The target was a (2Fe-2S) ferredoxin domain-containing protein from Turneriella parva. Its binding site combined a largely hydrophobic set of strands with neighboring loops and helices bearing basic residues.

Target sequence: MFFKRRTKNLHGTIAEAEAPWQNCIGVCSKCARKLKAMEGDKTRLRVALKALVAERGLKKKVRAVDVTCLDVCPENSITVAHFTRSSIRVMNVGGGAAPEAILQEFGY

Starting sequence of the 85-residue minibinder: SKEEKKLEKLEAVNMILLIALASILDDDDDVVIPYNLNVPSPDELASKILKNLEELANKLKGKNKERVEELTRIAKEIISRILSS

Predicted starting complex, target first:
Amino acid sequence: MFFKRRTKNLHGTIAEAEAPWQNCIGVCSKCARKLKAMEGDKTRLRVALKALVAERGLKKKVRAVDVTCLDVCPENSITVAHFTRSSIRVMNVGGGAAPEAILQEFGY
Amino acid sequence: SKEEKKLEKLEAVNMILLIALASILDDDDDVVIPYNLNVPSPDELASKILKNLEELANKLKGKNKERVEELTRIAKEIISRILSS
């Protein structure tokens, strides 16, 4: 079992725990539900991200999941977070955000 | 401080569990993985992590339930050691 003490960047310490790591993209389910109520039915962002990850052969590098709350709660947007070995990056994306743009922003 | 170190370790456990759950539960498009960001107390974060795992396991069936239950047993041991350190 690999342990990571904090979400802050600790490059030297994290390098020792490199095998077999997958990053995670967390999509706030609360934000997505709020946007669905406001904008109507759309393909869930997490489902679209999962499909794109699979299409690009990225499943060994990253997985997309719905998470309960990321404590940002933006208006008219969805909070997404990129969980890596060294950091958590959080950003807000609009309701029509392209999953391609999200992957590109997180370095995929 | 001792409290800050315990919190740091528990935050790492929380993130490692998220990564593991994402891999284990990849076949379930309806699952929402519980995660608590910015919990300020080691005792509170420990309680939330374990409660979240138990509630998640109760919503699952089959092999995925077994895997989450095993993670819960491991997490209980690790969290207990962190809190008593």

All structures and effects on binding were computed with a model, not measured. Each step mutated the parent sequence, the best design up to that point.

## Step 1: I33F

Binder loop residue Ile33 lay against target Val65 and formed backbone hydrogen bonds with Asp66 and Thr68. I33F was predicted to weaken binding greatly. The model could not place the variant reliably; an aromatic ring may have been incompatible with the close backbone pairing.

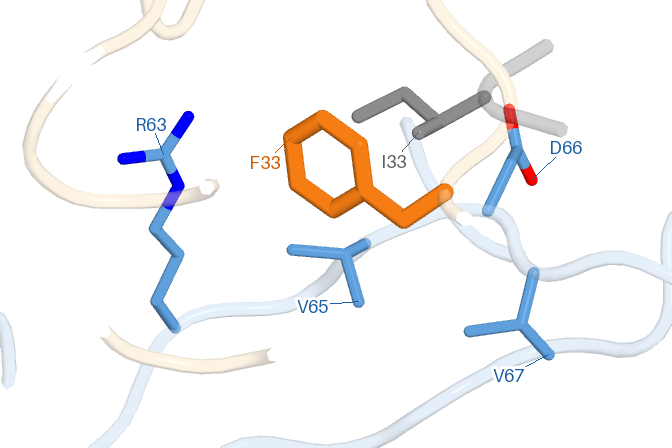
I33F is shown with the old side chain in gray, the new one in orange, and target Arg63, Val65, Asp66 and Val67 in blue. Each close-up shows one of several predicted models, with close polar atoms joined by dashes; some don't hold up in repeat predictions, and the text doesn't count them.

## Step 2: L18F

L18F enlarged a residue in the binder's first helix that touched target Cys24 and Phe83. The modelled interface improved, and the mutation was carried forward. In a shifted pose, Phe18 kept both partners and also reached target Val65 and Val67, suggesting that the ring filled this hydrophobic surface more completely.

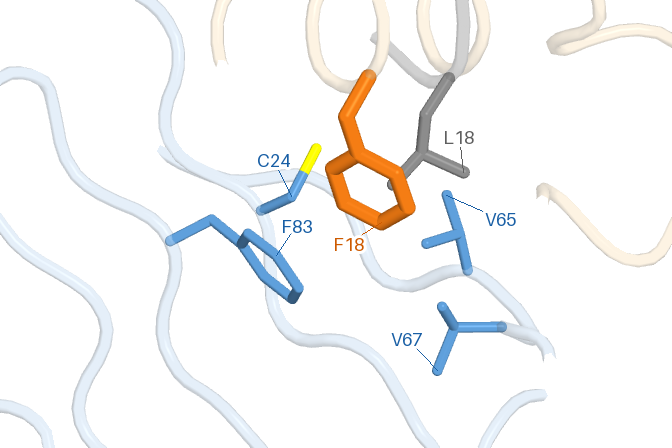
L18F is shown with target Cys24, Val65, Val67 and Phe83.

## Step 3: I19Y

The adjacent binder residue, Ile19, rested on target Trp21 and Cys24. The I19Y variant was expected to be a weaker binder. Tyr19 added hydrogen bonds to the backbone of target Phe83 and Thr84, but binder Ile33 and Leu37 lost hydrophobic contacts. Accommodating the ring may have loosened the loop.

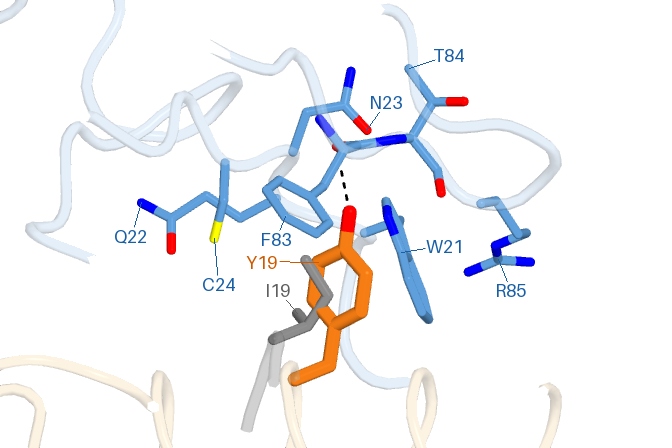
I19Y is shown with target Trp21, Cys24, Phe83 and Thr84.

## Step 4: R81E

R81E reversed a charge in the binder's third helix, where Arg81 had no persistent target partner. The mutation was predicted to destabilize the complex. Glu81 touched target Thr7, a contact that did not explain the result.

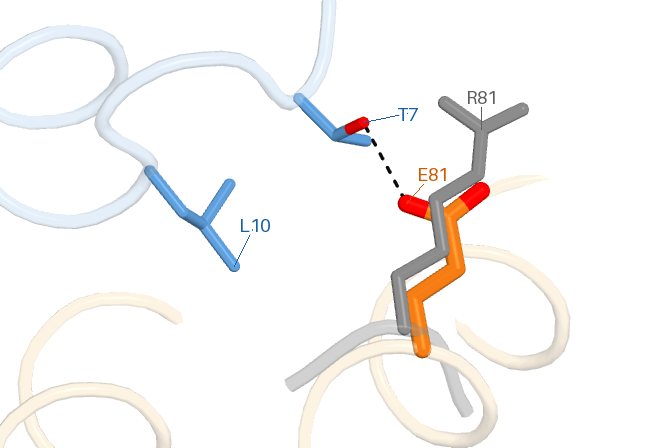
R81E is shown with target Thr7 and Leu10.

## Step 5: D29Y+L37F

In the binder loop, Asp29 formed salt bridges with target Arg46 and Lys50 and backbone hydrogen bonds to Arg44 and Arg46, while Leu37 touched target Leu70 and Ile88. With D29Y+L37F, the modelled interface deteriorated sharply. The binder moved, and Phe37 kept the same partners, whereas Tyr29 lost the salt bridges and the Arg44 bond. Loss of charge was a plausible cause, although this step did not separate the mutations.

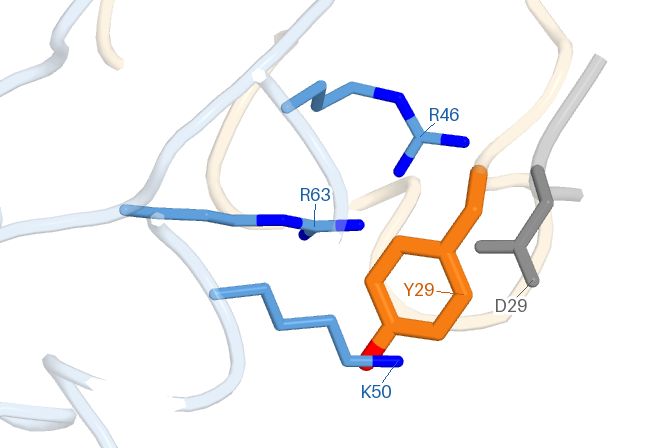
D29Y is shown with target Arg46, Lys50 and Arg63.

## Step 6: D29Y

D29Y alone removed the carboxylate paired with target Arg46 and Lys50. By the model, the variant was much less likely to bind. The pose changed, Tyr29 held no lasting contact, and binder Asp30 approached the like-charged target Asp66. D29Y was thus sufficient for a large loss, probably because this basic patch favored an acidic partner.

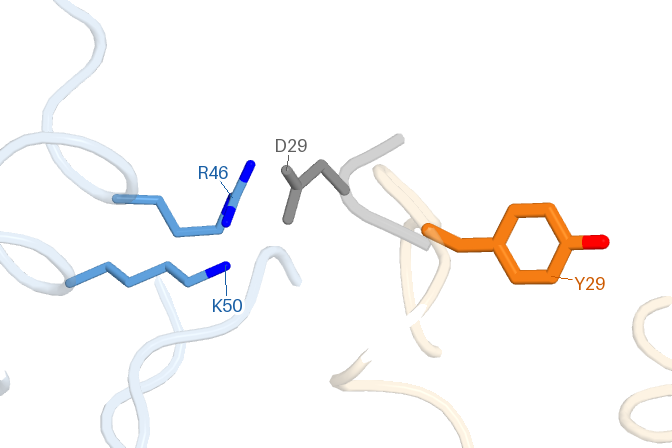
D29Y is shown with target Arg46 and Lys50.

## Step 7: M15F+D29K

M15F+D29K altered first-helix Met15, which touched target Phe83 and Ile88, and the salt-bridging Asp29. The pair was predicted to destabilize the complex severely. Phe15 additionally reached target Trp21, while Lys29 retained only a backbone hydrogen bond to target Arg46. A positive charge probably suited the basic patch poorly, though M15F may have contributed.

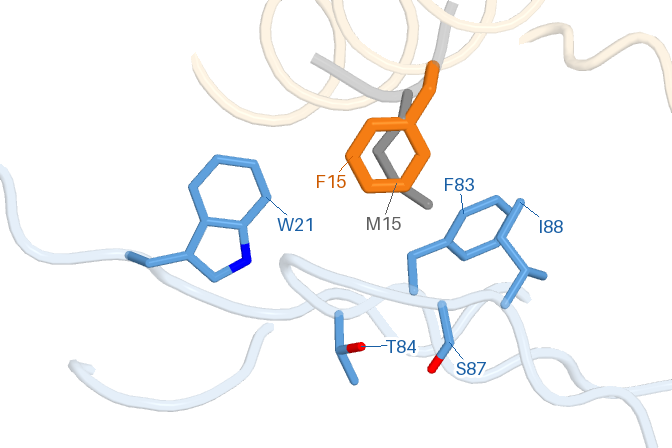
M15F is shown with target Trp21, Phe83 and Ile88.

## Step 8: A22F+I24M

In the binder's first helix, Ala22 grazed target Cys24, Arg63 and Val65, and Ile24 touched target Phe2. A22F+I24M was expected to give a much weaker binder. Phe22 pressed against the alanine's neighbors and target Gln22, Met24 disengaged, and binder Met15, Phe18 and Ile19 lost contacts as the pose changed. The ring may have displaced the helix, but neither mutation was isolated.

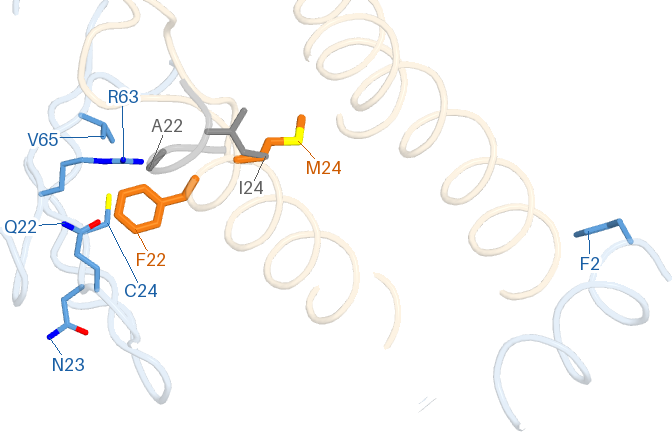
A22F+I24M is shown with target Phe2, Gln22, Cys24, Arg63 and Val65.

## Step 9: A22H+I33Q

A22H+I33Q put polar side chains in place of binder Ala22 and Ile33, both bordering target Val65. Binding was predicted to weaken greatly, and no reliable arrangement of the complex emerged. Crowding at position 22 or lost hydrophobicity at position 33 could have been responsible.

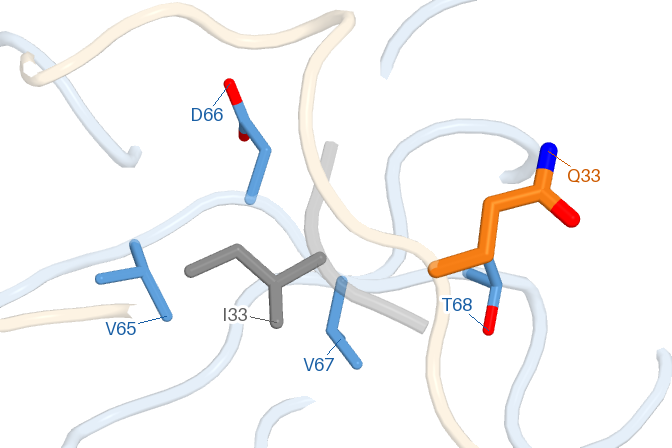
I33Q is overlaid on the parent's pose, with target Val65, Asp66, Val67 and Thr68.

## Step 10: P34L

Binder Pro34 made only glancing contact with target Thr68. P34L left the design far less likely to bind, by the model, and its placement was uncertain. Proline's rigidity may have shaped the loop so that the flanking residues could hydrogen-bond to the target.

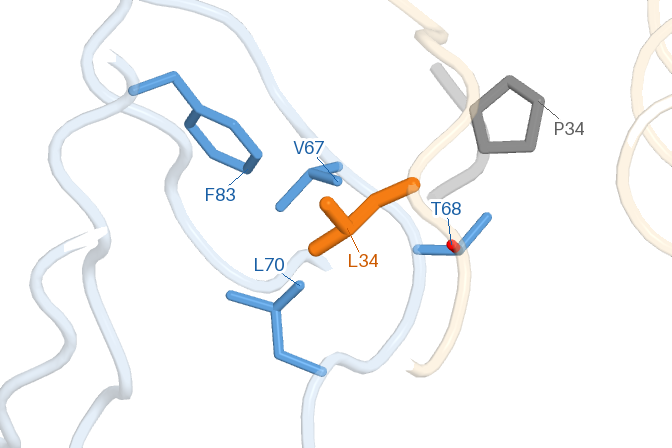
P34L is overlaid on the parent's pose, with target Val67, Thr68, Leu70 and Phe83.

## Step 11: A22S+E70D

A22S+E70D changed binder Ala22, beside target Cys24, Arg63 and Val65, and third-helix Glu70, which lacked a regular partner. The modelled interface deteriorated markedly. Ser22 made a backbone hydrogen bond to target Arg63, but the repositioned binder lost contacts with Phe83, Arg44 and Ile88. Even a small enlargement at position 22 may have been disruptive, although an effect of E70D could not be excluded.

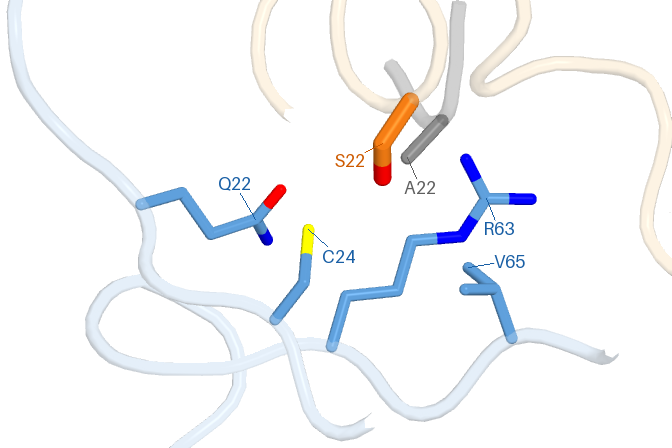
A22S is shown with target Gln22, Cys24, Arg63 and Val65.

## Step 12: L17Y

Leu17, in the binder's first helix, had no consistent contact with the target. L17Y was predicted to destabilize the complex substantially. The binder moved, yet Tyr17 also lacked a partner, so the contacts offered no explanation.

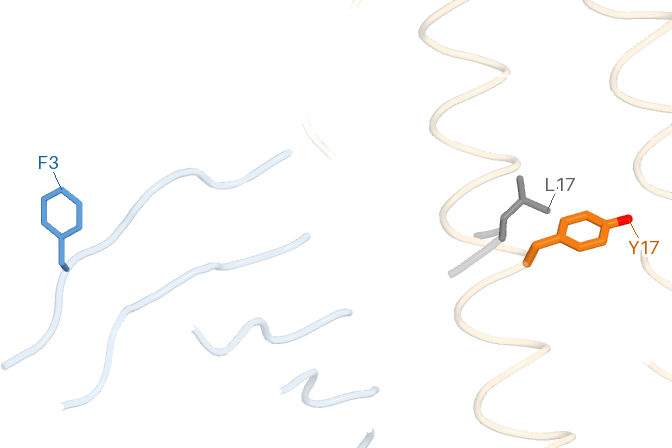
L17Y is shown with target Phe3.

## Step 13: I24H+I78L

Binder Ile24 lay against target Phe2, whereas third-helix Ile78 had no stable contact in the parent. I24H+I78L was expected to produce a far weaker binder. His24 lost Phe2, and Leu78 touched target Thr7. The lost hydrophobic contact may have mattered, but the individual effects were unresolved.

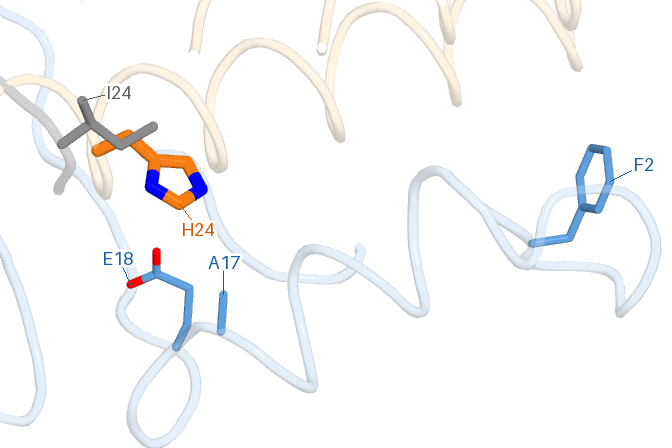
I24H is shown with target Phe2, Ala17 and Glu18.

## Step 14: S23P+E70M

S23P+E70M replaced binder Ser23, which brushed target Arg63, and the unengaged Glu70. The model predicted much weaker binding. Pro23 touched target Gln22, Met70 found no partner, and binder Asp26 exchanged packing against Arg63 for a backbone hydrogen bond to target Lys50. Proline may have distorted the first helix, although it was not tested alone.

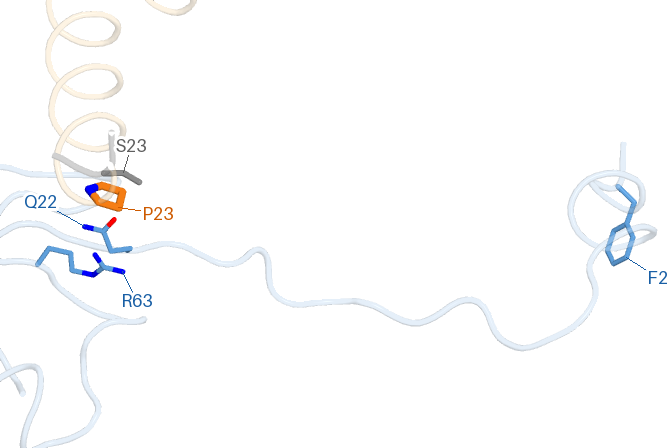
S23P is shown with target Phe2, Gln22 and Arg63.

## Step 15: I19A+R81K

I19A+R81K shortened binder Ile19, which touched target Trp21 and Cys24, and conserved the charge of the noncontacting Arg81. The variant was less likely to bind, by the model. In an altered pose, Ala19 kept only Trp21, and Lys81 remained unengaged. Together with I19Y, this suggested a preference for intermediate size at position 19, though R81K confounded the comparison.

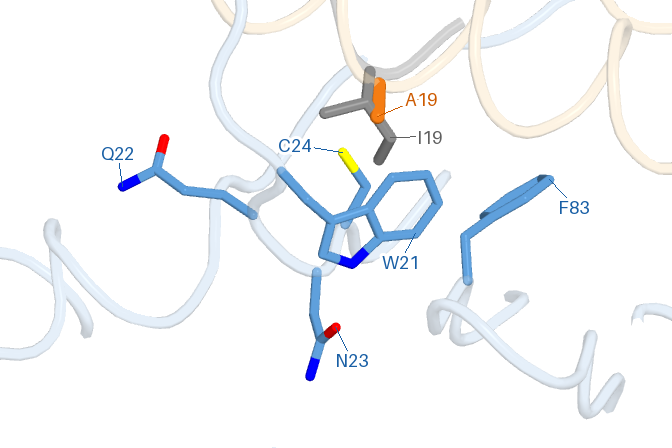
I19A is shown with target Trp21, Cys24 and Phe83.

## Step 16: M15W+Y35F

Binder Met15 and loop residue Tyr35 both contacted target Phe83 and Ile88, and the Tyr35 backbone bonded to target Thr68. M15W+Y35F was predicted to destabilize the complex strongly. Phe35 preserved those interactions, while Trp15 left Phe83 and lay along target Thr84 to Ile88. The binder shifted and lost loop contacts, possibly because of tryptophan's bulk, although the missing tyrosine hydroxyl could also have mattered.

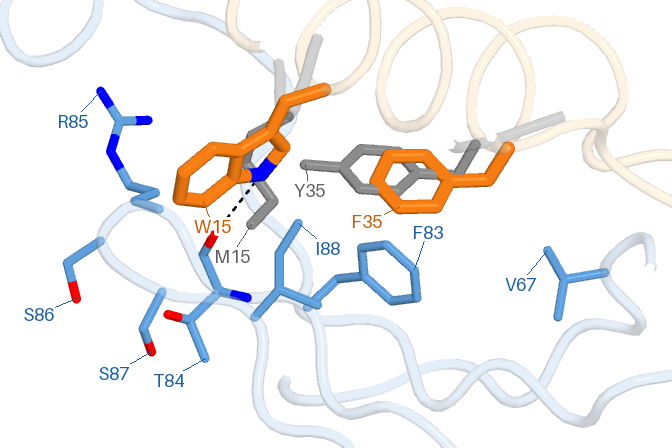
M15W+Y35F is shown with target Val67 and Phe83 through Ile88.

## Step 17: I16R+R81E

I16R+R81E changed first-helix Ile16, which touched target Phe3, and binder Arg81, which had no lasting contact. The pair was predicted to strengthen binding, and both mutations entered the parent sequence. Arg16 lay against target Ile14 and Trp21 and hydrogen-bonded to the Ala19 backbone, while Glu81 only skimmed target Lys8. Binder Ser23 and Ile78 gained contacts with target Ala19 and Leu10, respectively. Because R81E alone had been unfavorable, the gain pointed to I16R, whose long side chain probably supplied both nonpolar surface and a well-placed hydrogen-bond donor.

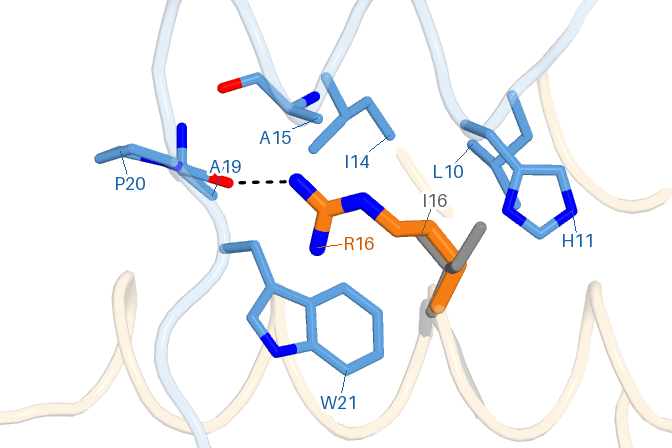
I16R is shown with target Leu10, Ile14, Ala19 and Trp21.

## Step 18: L37P

Binder loop residue Leu37 sat against target Leu70 and Ile88. With L37P, the modelled interface deteriorated. Pro37 kept Leu70 but exchanged Ile88 for target Asp71, and binder Met15 and Ser23 lost contacts. Proline probably lacked the reach to span both hydrophobic partners.

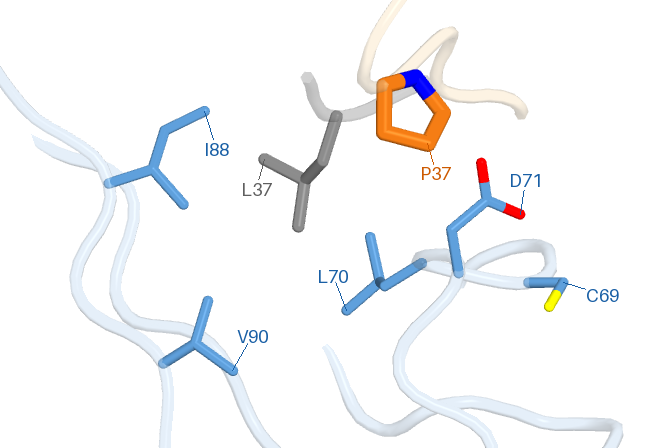
L37P is shown with target Leu70, Asp71 and Ile88.

## Step 19: D26E

D26E lengthened a binder loop residue that lay against target Arg63 and formed a salt bridge with it. Predicted binding was essentially unchanged, and the parent sequence was retained. Glu26 kept the salt bridge, suggesting that either acidic side chain could serve.

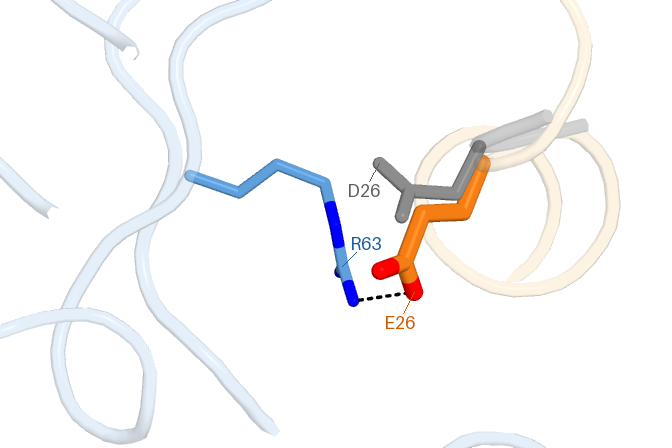
D26E is shown with target Arg63.

## Final design and target preferences

The best design, from step 17, carried L18F+I16R+R81E and was expected to be a much stronger binder than the starting design.

Final sequence: SKEEKKLEKLEAVNMRLFIALASILDDDDDVVIPYNLNVPSPDELASKILKNLEELANKLKGKNKERVEELTRIAKEIISEILSS

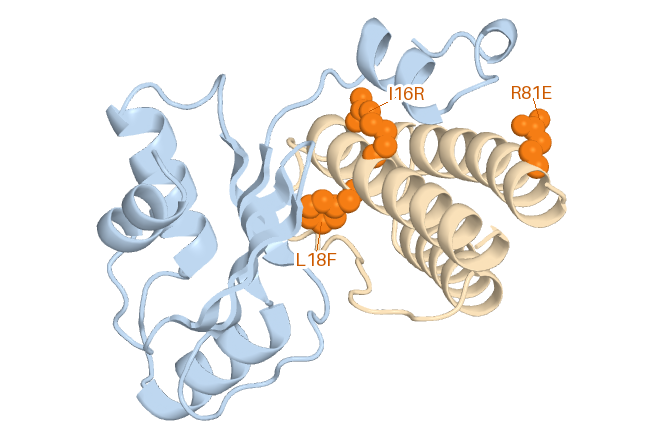
The final complex is shown with the target in pale blue, the binder in pale orange, and side chains differing from the start as orange spheres.

The predictions favored a first helix with phenylalanine at binder position 18, covering target Cys24, Val65, Val67 and Phe83, and arginine at position 16, reaching target Ile14, Ala19 and Trp21. Medium-sized hydrophobic residues at binder positions 15, 19 and 24 and alanine at 22 also appeared preferable, although that evidence came mostly from paired mutations.

In the binder loop, the model favored aspartate at position 29 facing target Arg46 and Lys50, and accepted either acid at 26 facing target Arg63. It preferred Ile33 and Pro34 in the segment whose backbone bonded to target Asp66 and Thr68, and leucine at 37 spanning target Leu70 and Ile88. The predictions argued against removing the negative charge at binder position 29, placing aromatic rings at 17, 19 or 33, replacing Pro34, and introducing proline at 37 or, less certainly, at 23.